# Shaping a nanobody against Fusobacterium YoeB

A tryptophan on one of the target's helices offers a binder a broad aromatic surface, with a loop on one side and a stretch of largely hydrophobic helical residues on the other. The target is the putative mRNA interferase YoeB from Fusobacterium, and the binder is a nanobody of 112 residues. All structures and outcomes described here are computed, and none has been measured.

Target sequence: MKDGILWHPKAWNEYSKWIIDRNIAIAKKIVELTKDISKNGLLTGLGKPERLKHYKKAIYSRRITDEHRLVYDVFDDTVRILSCEGHYKDKNFDEY

Starting nanobody: EVQLVESGGGLVQAGGSLRLSCVASGIGASIYAMAWYRQPPGNERDWVATIAGGSTNYADSVKGRFTVSRDNAKNTLYLQMNSLEPEDTATYYCWDVLRDIWGQGTLVTVSS

Folding the sequences together gives this model.
């Protein structure tokens, strides 16, 4: 798998909003999780990583807080962040 | 103990250009997710630009004029500022998201 992290436009907007609104603890946690994915892989490491069972395609989640999840998949052999705000049960990643 | 030091500020005429630098130094210094903010005189610190994982975003007021970039080998974040306007006058700060640390700031004054 290639080094680096890709951001879906929606996820990048969510991340940018955390920074603009000065949610420092959340912004910091997101960066920690993205680095941990690169270091430890898709299902090992911080944030209780899990594969989302509702989807046929491989989509993964890690916990940012009780309310927010970091959701990611693999695109073009690179980890791609799909969401970093809200819970995955309230979103439809087939439309991404 | 990582420290951020901004430089490159100064006095420039409207329409001019400046390049700001933010150097991360200290044991374990590296940069990943970084932002530029600015504080105009007598005002609050405003977001300017963000860079992480190859992605960038800009405040509407600077889009097309400012470019954020980084040199990981030098642990340096840059802000290229073109077509400067008097309203760009501010102290510019870099912010390391992971470490939650700020530099001391560098003053940019744009004269008409």
């Amino acid at each position: 798998m290639k080094d680096g992290i890709l951001w879906h436009p929606k996820a990048w907007n969510e991340y940018s909003k955390w920074i603009i609104d000065r949610n420092i603890a959340i912004a910091k946690k997101i960066v920690e999780l993205t680095k941990d994915i690169s270091k430890n892989g898709l299902l090992t490491g911080l944030g209780k990583p899990e594969r989302l069972k509702h989807y046929k395609k491989a989509i993964y989640s890690r916990r940012i807080t009780d309310e927010h999840r970091l959701v990611y998949d693999v695109f073009d052999d690179t980890v791609r962040i799909l969401s970093c705000e809200g819970h995955y049960k309230d979103k439809n990643f087939d439309e991404y | 103990e990582v420290q951020l030091v901004e430089s490159g500020g100064g006095l420039v005429q409207a329409g001019g250009s400046l390049r700001l630098s933010c150097v991360a130094s200290g044991i374990g210094a590296s940069i990943y997710a970084m932002a530029w903010y600015r504080q105009p005189p007598g005002n609050e610190r405003d977001w300017v630009a963000t860079i992480a994982g190859g992605s960038t975003n800009y405040a509407d007021s600077v889009k097309g004029r400012f470019t954020v970039s980084r040199d990981n080998a030098k642990n340096t974040l840059y802000l290229q500022m073109n077509s400067l306007e008097p309203e760009d006058t501010a102290t510019y700060y870099c912010w390391d998201v992971l470490r939650d640390i700020w530099g001391q700031g560098t003053l940019v004054t744009v004269s008409s």

Numbering is sequential along each chain, with no antibody scheme applied. That tryptophan is the target's Trp12, and the nanobody's CDR2 initially gathers around it. CDR1 meets the target's Val31, CDR3 runs from Ile19 to Lys35, and the framework reaches Ile19, Ile20 and Arg22. Each trial mutates the incumbent, the best design so far, and is compared with it.

## Trial 1: Ser55Arg + Leu98Ala

With Ser55Arg + Leu98Ala, predicted affinity falls. In the starting design, CDR2's Ser55 rests against the target's Trp12, and CDR3's Leu98 lies across Val31, Glu32 and Lys35. Alanine would give up much of that reach, while arginine brings a long, charged chain to the indole. The variant cannot be placed reliably, so either could be responsible.

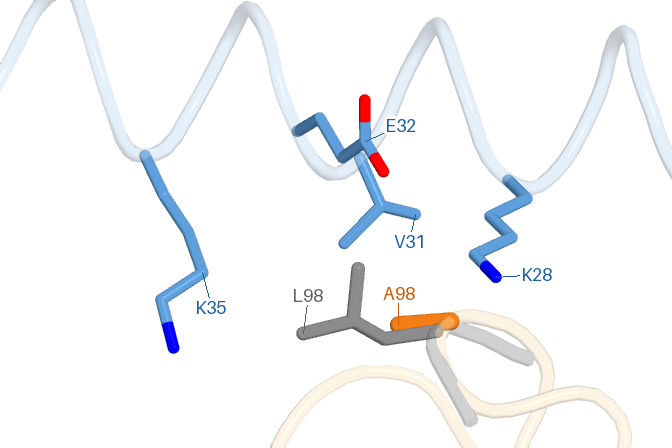
Leu98Ala, overlaid on the earlier pose near Lys28, Val31, Glu32 and Lys35, with the old side chain gray, the new one orange and target residues blue. Here and below, any dashes link polar atoms that lie close in one sampled model; the discussion ignores those that don't recur across predictions.

## Trial 2: Ser55Trp + Asn57Thr + Leu98Glu

Predicted binding is improved by Ser55Trp + Asn57Thr + Leu98Glu. Where serine met only the target's Trp12, Trp55 also covers Leu6 and Trp7 in the loop. Thr57 keeps asparagine's contact with Trp12 and hydrogen bond to Ser16, and adds a hydrogen bond to Trp12. Glu98 lets go of the target's Glu32 but stays against Val31 and Lys35, forming a salt bridge with the lysine.

Broader aromatic contact and a matched charge are both plausible gains, though this trial cannot separate them. All three mutations are carried forward.

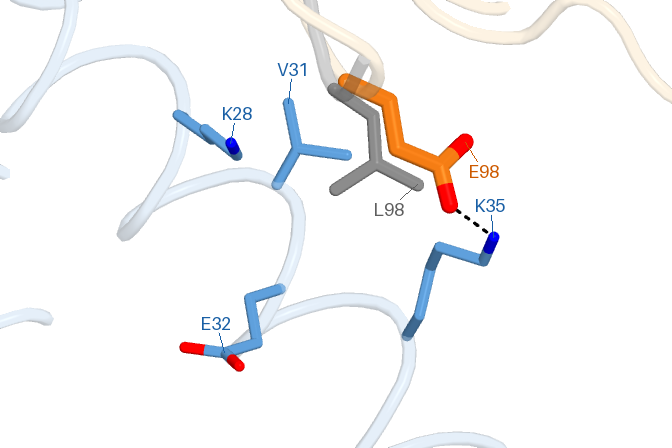
Leu98Glu beside the target's Lys28, Val31, Glu32 and Lys35.

## Trial 3: Thr56Ile + Thr57Leu

Thr56Ile + Thr57Leu, both in CDR2, raises predicted affinity. Position 56 only grazes the target's Trp12, before and after. Leu57 gives up threonine's hydrogen bonds to Trp12 and Ser16 but keeps a nonpolar contact with the tryptophan. Meanwhile the binder's Thr50 gains Tyr15 and Ser16, and its Ala33 settles against Val31.

The hydrogen bonds are evidently dispensable, perhaps because the surrounding surfaces now fit more closely. This design becomes the incumbent.

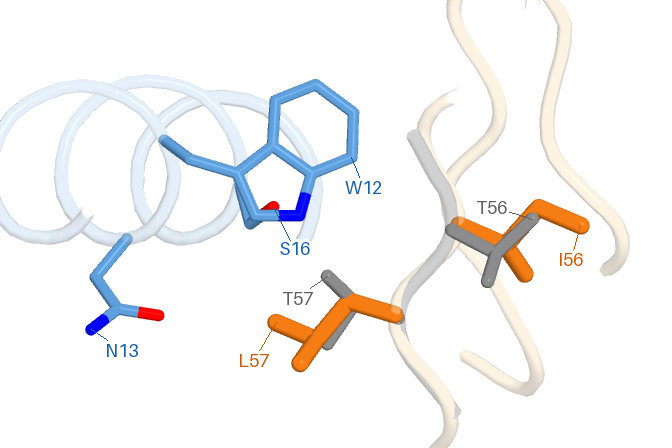
Thr57Leu and Thr56Ile near the target's Trp12, Asn13 and Ser16.

## Trial 4: Tyr32Lys + Thr50Asp + Ile56Val

Tyr32Lys + Thr50Asp + Ile56Val is predicted to bind far more weakly, with no dependable binding geometry. In the incumbent, CDR1's Tyr32 just brushes the target's Ile5, and Ile56 is similarly marginal. CDR2's Thr50, however, nestles against Trp12, Tyr15 and Ser16. A carboxylate there would shed water without finding a positive partner, making aspartate a reasonable but unproven suspect.

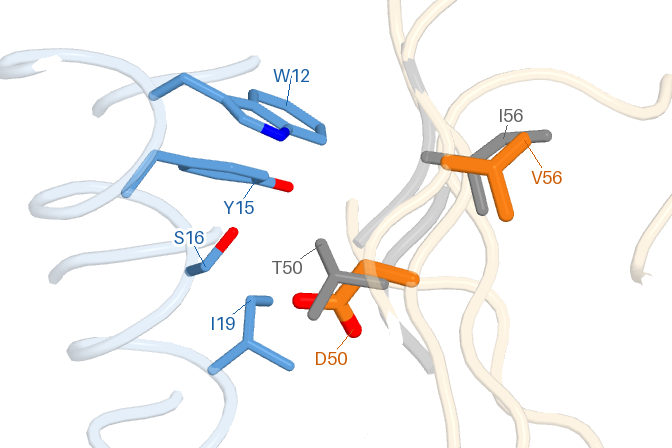
Thr50Asp and Ile56Val, overlaid on the earlier pose near the target's Trp12, Tyr15, Ser16 and Ile19.

## Trial 5: Thr50Asp + Leu57Ala

For Thr50Asp + Leu57Ala, predicted affinity is lower. Both positions previously lay against the target's Trp12, but the nanobody now adopts a different pose. Asp50 contacts Arg51 and Ala58, with a salt bridge to the arginine and a hydrogen bond to Tyr60. Ala57 meets Leu42, Leu43 and Tyr60.

The move suggests that added charge and lost hydrophobic surface together suit the original site poorly. The incumbent stays.

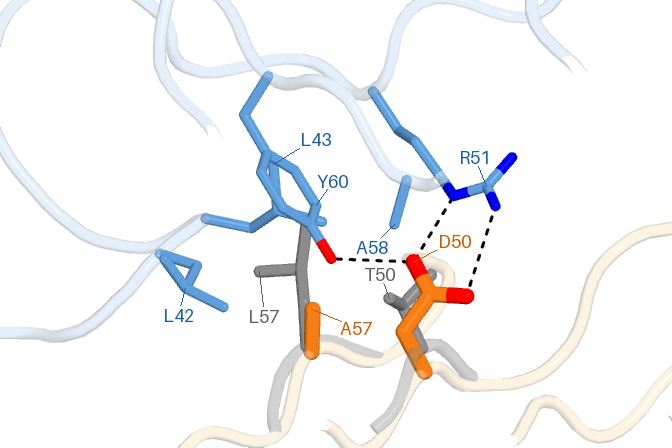
Thr50Asp and Leu57Ala, with the old binder overlaid on the new pose, near the target's Leu42, Leu43, Arg51, Ala58 and Tyr60.

## Trial 6: Tyr32Asn + Leu57Gln

Predicted affinity falls sharply with Tyr32Asn + Leu57Gln, and the binder's position becomes uncertain. Asparagine removes a ring that only skimmed the target's Ile5, and glutamine replaces the leucine against Trp12 with a flexible amide. Polarity alone is an incomplete explanation, since asparagine and threonine both occupied position 57 in earlier incumbents.

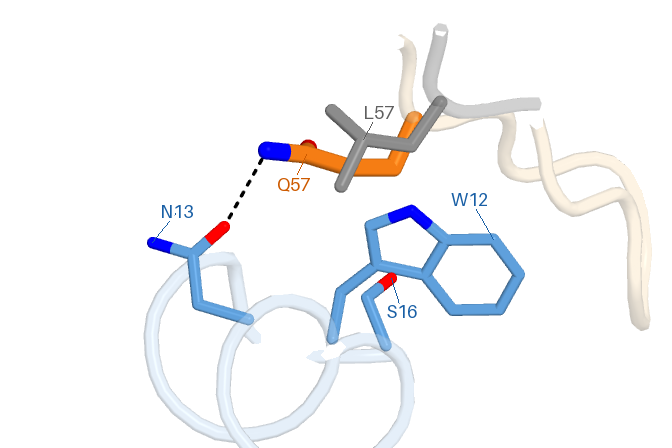
Leu57Gln near the target's Trp12, Asn13 and Ser16.

## Trial 7: Ala35Leu + Gly54Pro + Trp55Leu

Ala35Leu + Gly54Pro + Trp55Leu greatly reduces predicted binding and leaves no trustworthy pose. CDR1's Ala35 was at the edge of the target's Ile19, Gly54 had no consistent contact, and Trp55 spanned Leu6, Trp7 and Trp12. Leucine might crowd position 35, proline might distort the CDR2 turn, and the smaller side chain at 55 offers less surface.

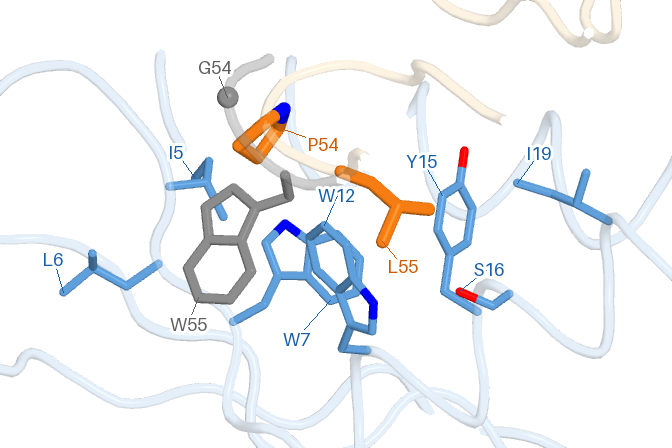
Trp55Leu and Gly54Pro, shown with the target's Ile5, Leu6, Trp7 and Trp12.

## Trial 8: Tyr32Gln + Thr50Ser

With Tyr32Gln + Thr50Ser, predicted affinity is much lower. Serine keeps the hydroxyl of Thr50 but lacks its methyl group, which may help fill the space by the target's Trp12, Tyr15 and Ser16. Glutamine simultaneously removes the aromatic ring near Ile5. No convincing complex emerges, so the cost cannot be divided between them.

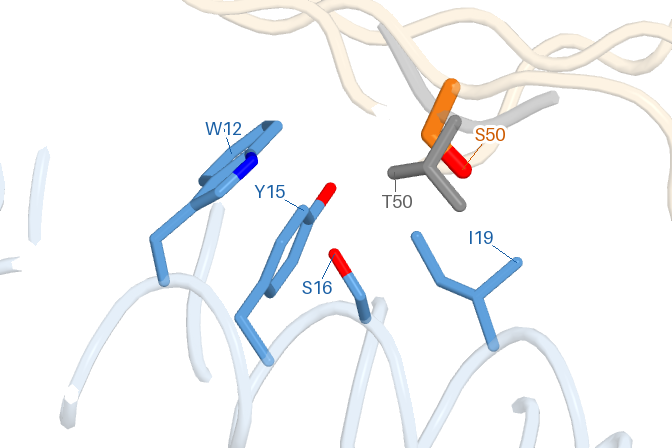
Thr50Ser beside the target's Trp12, Tyr15, Ser16 and Ile19.

## Trial 9: Trp55Leu

Trp55Leu alone is predicted to bind more weakly. Leucine still meets the target's Trp7 and Trp12 but no longer reaches Leu6, and the binder's Thr50 loses Tyr15 and Ser16. This isolates a benefit of tryptophan in this design, probably from covering the loop and helping seat the rest of CDR2. The loss is smaller than in trial 7, implying that the other mutations there added to the damage.

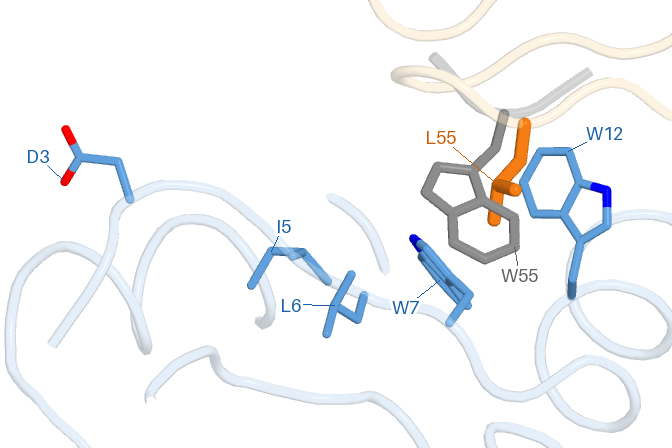
Trp55Leu near the target's Ile5, Leu6, Trp7 and Trp12.

## Trial 10: Ala33Phe + Thr50Arg + Asp100Thr

Ala33Phe + Thr50Arg + Asp100Thr brings a steep fall in predicted affinity. Ala33 sat against the target's Val31, Thr50 against Trp12, Tyr15 and Ser16, and CDR3's Asp100 against Ile24. Phenylalanine and arginine demand much more room than the residues they replace. Crowding is plausible, although the variant's placement is too uncertain to show it.

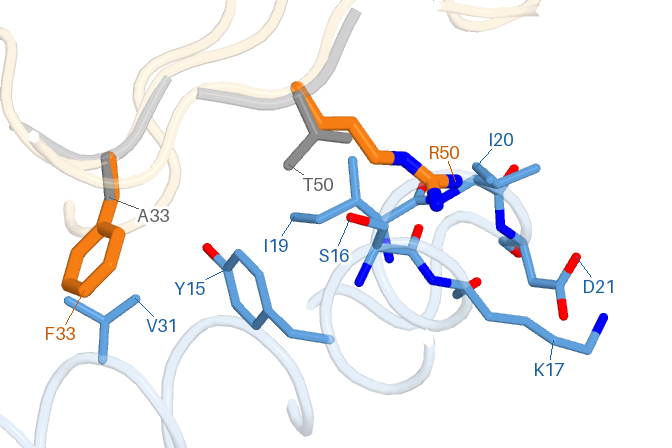
Thr50Arg and Ala33Phe, overlaid on the earlier pose near the target's Tyr15, Ser16, Ile19 and Val31.

## Trial 11: Ala33Trp + Val97Tyr

Predicted binding is greatly reduced by Ala33Trp + Val97Tyr, again without a settled pose. Ala33 already reached the target's Val31, and CDR3's Val97 fitted against Ile19 and Ala27. These partners are hydrophobic, but where small side chains already make contact, large rigid rings may push the surfaces apart.

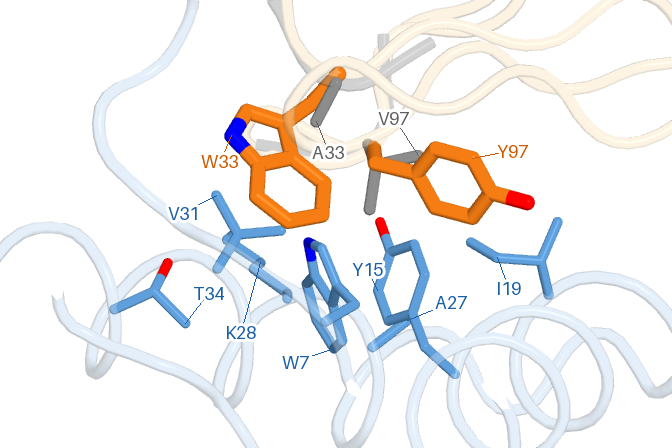
Val97Tyr and Ala33Trp, overlaid on the earlier pose near the target's Ile19, Ala27 and Val31.

## Trial 12: Trp55Ser + Ile56Arg + Arg99Lys

The Trp55Ser + Ile56Arg + Arg99Lys variant is predicted to bind much more weakly and cannot be positioned with confidence. Serine removes the indole that covered the target's Leu6, Trp7 and Trp12, a likely cost given trial 9. Arginine adds charge at a position that only grazed Trp12. CDR3's Arg99 had no stable contact, and lysine preserves its charge.

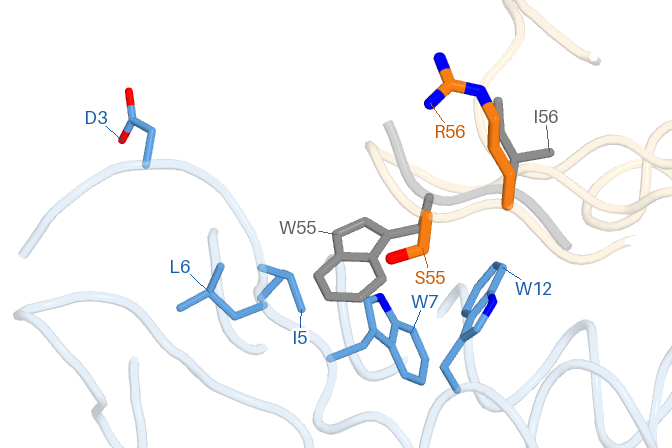
Trp55Ser and Ile56Arg near the target's Leu6, Trp7 and Trp12.

## Trial 13: Tyr32Leu + Gly53Ser + Glu98Ala

Under Tyr32Leu + Gly53Ser + Glu98Ala, predicted affinity drops far below the incumbent's. Alanine cannot maintain Glu98's salt bridge with the target's Lys35 and offers less surface to Val31. Tyr32 had only a faint contact with Ile5, and CDR2's Gly53 had no regular partner, though it may matter for loop shape. The new arrangement is unresolved, and the lost bridge is only one candidate cause.

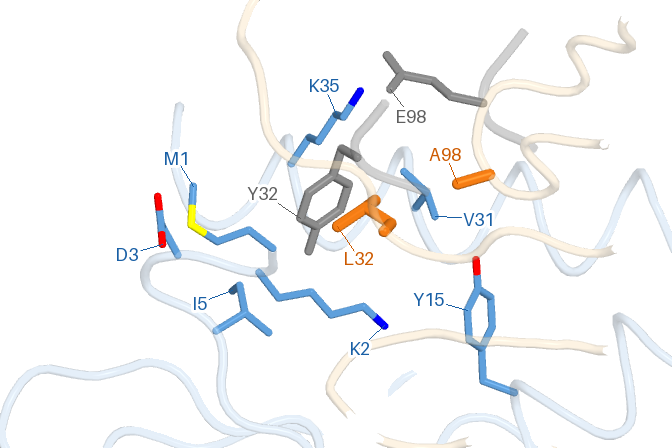
Glu98Ala and Tyr32Leu, shown with the target's Ile5, Val31 and Lys35.

## Trial 14: Ala52Leu + Trp55Gly

Ala52Leu + Trp55Gly leaves predicted binding essentially unchanged. Gly55 loses the target's Leu6 and only skims Trp7 and Trp12. But where CDR2's Ala52 met just Trp12, leucine also reaches Trp7 and Tyr15, with a backbone hydrogen bond to Trp7. The binder's Gly54 forms a backbone hydrogen bond with Ile5, and its Tyr32 bonds to Thr34 and contacts Lys35, while Thr50 loses Ser16.

These gains appear to offset the missing indole, so tryptophan at 55 is not the only way to engage this patch. Neither mutation is carried forward.

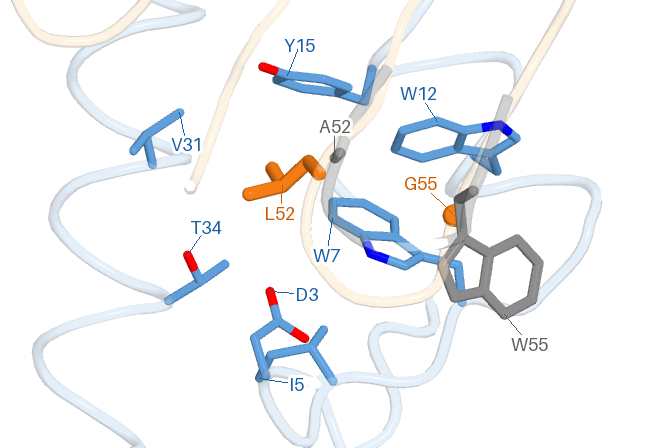
Ala52Leu and Trp55Gly near the target's Ile5, Trp7, Trp12 and Tyr15.

## Trial 15: Tyr32Phe + Ile56Leu

Predicted affinity is far lower for Tyr32Phe + Ile56Leu. Without its hydroxyl, the ring at 32 trades a glancing contact with the target's Ile5 for one with Val31, while Leu56 remains marginal at Trp12. Elsewhere, the binder's Thr50 loses Tyr15 and Ser16, and Trp55 loses Leu6. CDR2 seems less well seated, but the contacts do not explain why such conservative changes cost so much.

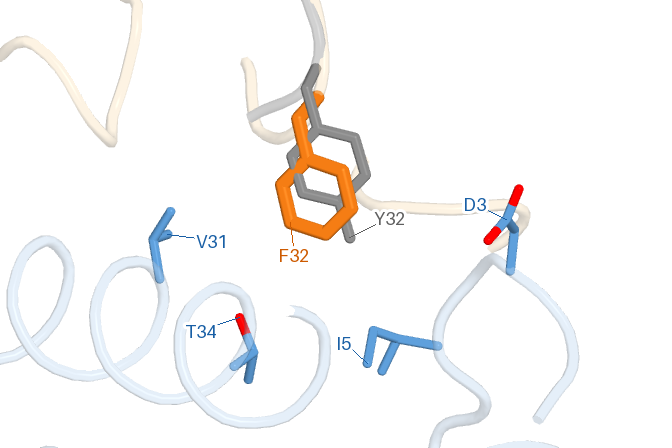
Tyr32Phe near the target's Asp3, Ile5, Val31 and Thr34.

## Trial 16: Ala52Met

With Ala52Met, predicted affinity rises greatly. Alanine touched only the target's Trp12, whereas methionine reaches Trp7, Trp12, Tyr15 and Val31. The binder's Tyr32 also gains contact with Lys35.

Methionine is flexible, and its polarizable sulfur suits aromatic neighbors, so it probably fills space that alanine left empty. Leucine reached the same aromatic residues in trial 14, but here Trp55 is retained and the gain belongs to a single mutation. This is the new incumbent.

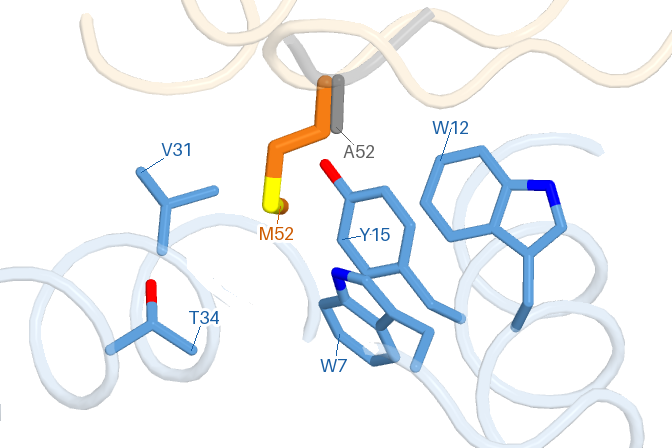
Ala52Met among the target's Trp7, Trp12, Tyr15, Val31 and Thr34.

## Trial 17: Leu57Trp

Leu57Trp is predicted to bind far more weakly. The indole extends beyond leucine's partner, the target's Trp12, to Trp7 and Tyr15, and the binder's Trp55 gains Ile5. However, Thr50 loses Trp12, Tyr15 and Ser16. The larger ring appears to win its contacts by displacing a neighbor from the helix, and Leu57 is kept.

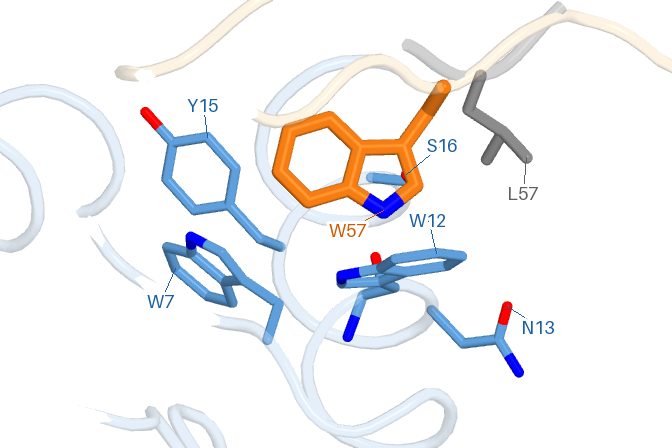
Leu57Trp near the target's Trp7, Trp12, Asn13, Tyr15 and Ser16.

## The resulting design

The best design comes from trial 16 and carries Ala52Met + Ser55Trp + Thr56Ile + Asn57Leu + Leu98Glu. Its predicted affinity is far higher than the starting nanobody's, and its interface is modelled with confidence.

Final nanobody: EVQLVESGGGLVQAGGSLRLSCVASGIGASIYAMAWYRQPPGNERDWVATIMGGWILYADSVKGRFTVSRDNAKNTLYLQMNSLEPEDTATYYCWDVERDIWGQGTLVTVSS

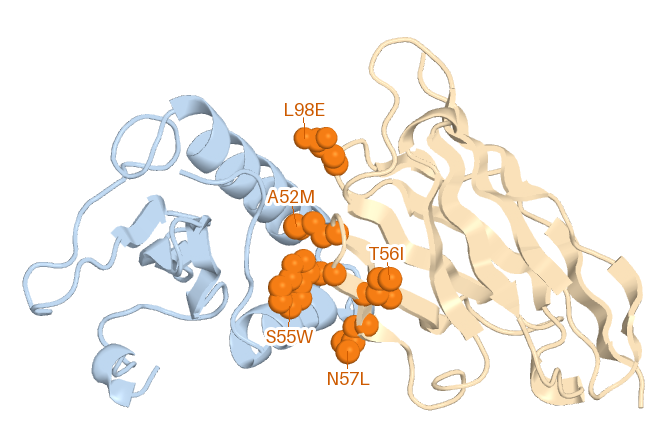
The whole final complex, with the target pale blue, the binder pale orange and side chains that differ from the start as orange spheres.

## What this target wants from a binder

The predictions favor a closely fitted, largely hydrophobic CDR2 around the target's Trp7, Trp12 and Tyr15. The clearest evidence supports methionine at binder position 52, reaching across to Val31, and tryptophan at 55, which covers the loop and, in the final model, hydrogen bonds to the Ile5 backbone. They also favor compact, uncharged Thr50 against the helix and medium-sized Leu57 beside Trp12.

Along the rest of the site, the favored design keeps small Ala33 against the target's Val31, Val97 against Ile19 and Ala27, and acidic Glu98 paired with Lys35. The binder's Tyr37, Trp47, Trp95, Asp100 and Trp102 complete the interface over Ile19, Ile20, Arg22 and Ile24. Tyr32 is worth retaining, since every variant replacing it has much lower predicted affinity, although none changes it alone.

The predictions argue against tryptophan at 57 and, from combined mutations only, against charge at 50, large rings at 33 and 97, and alanine at 98. Added bulk is favored where it fills a gap and leaves neighboring contacts in place.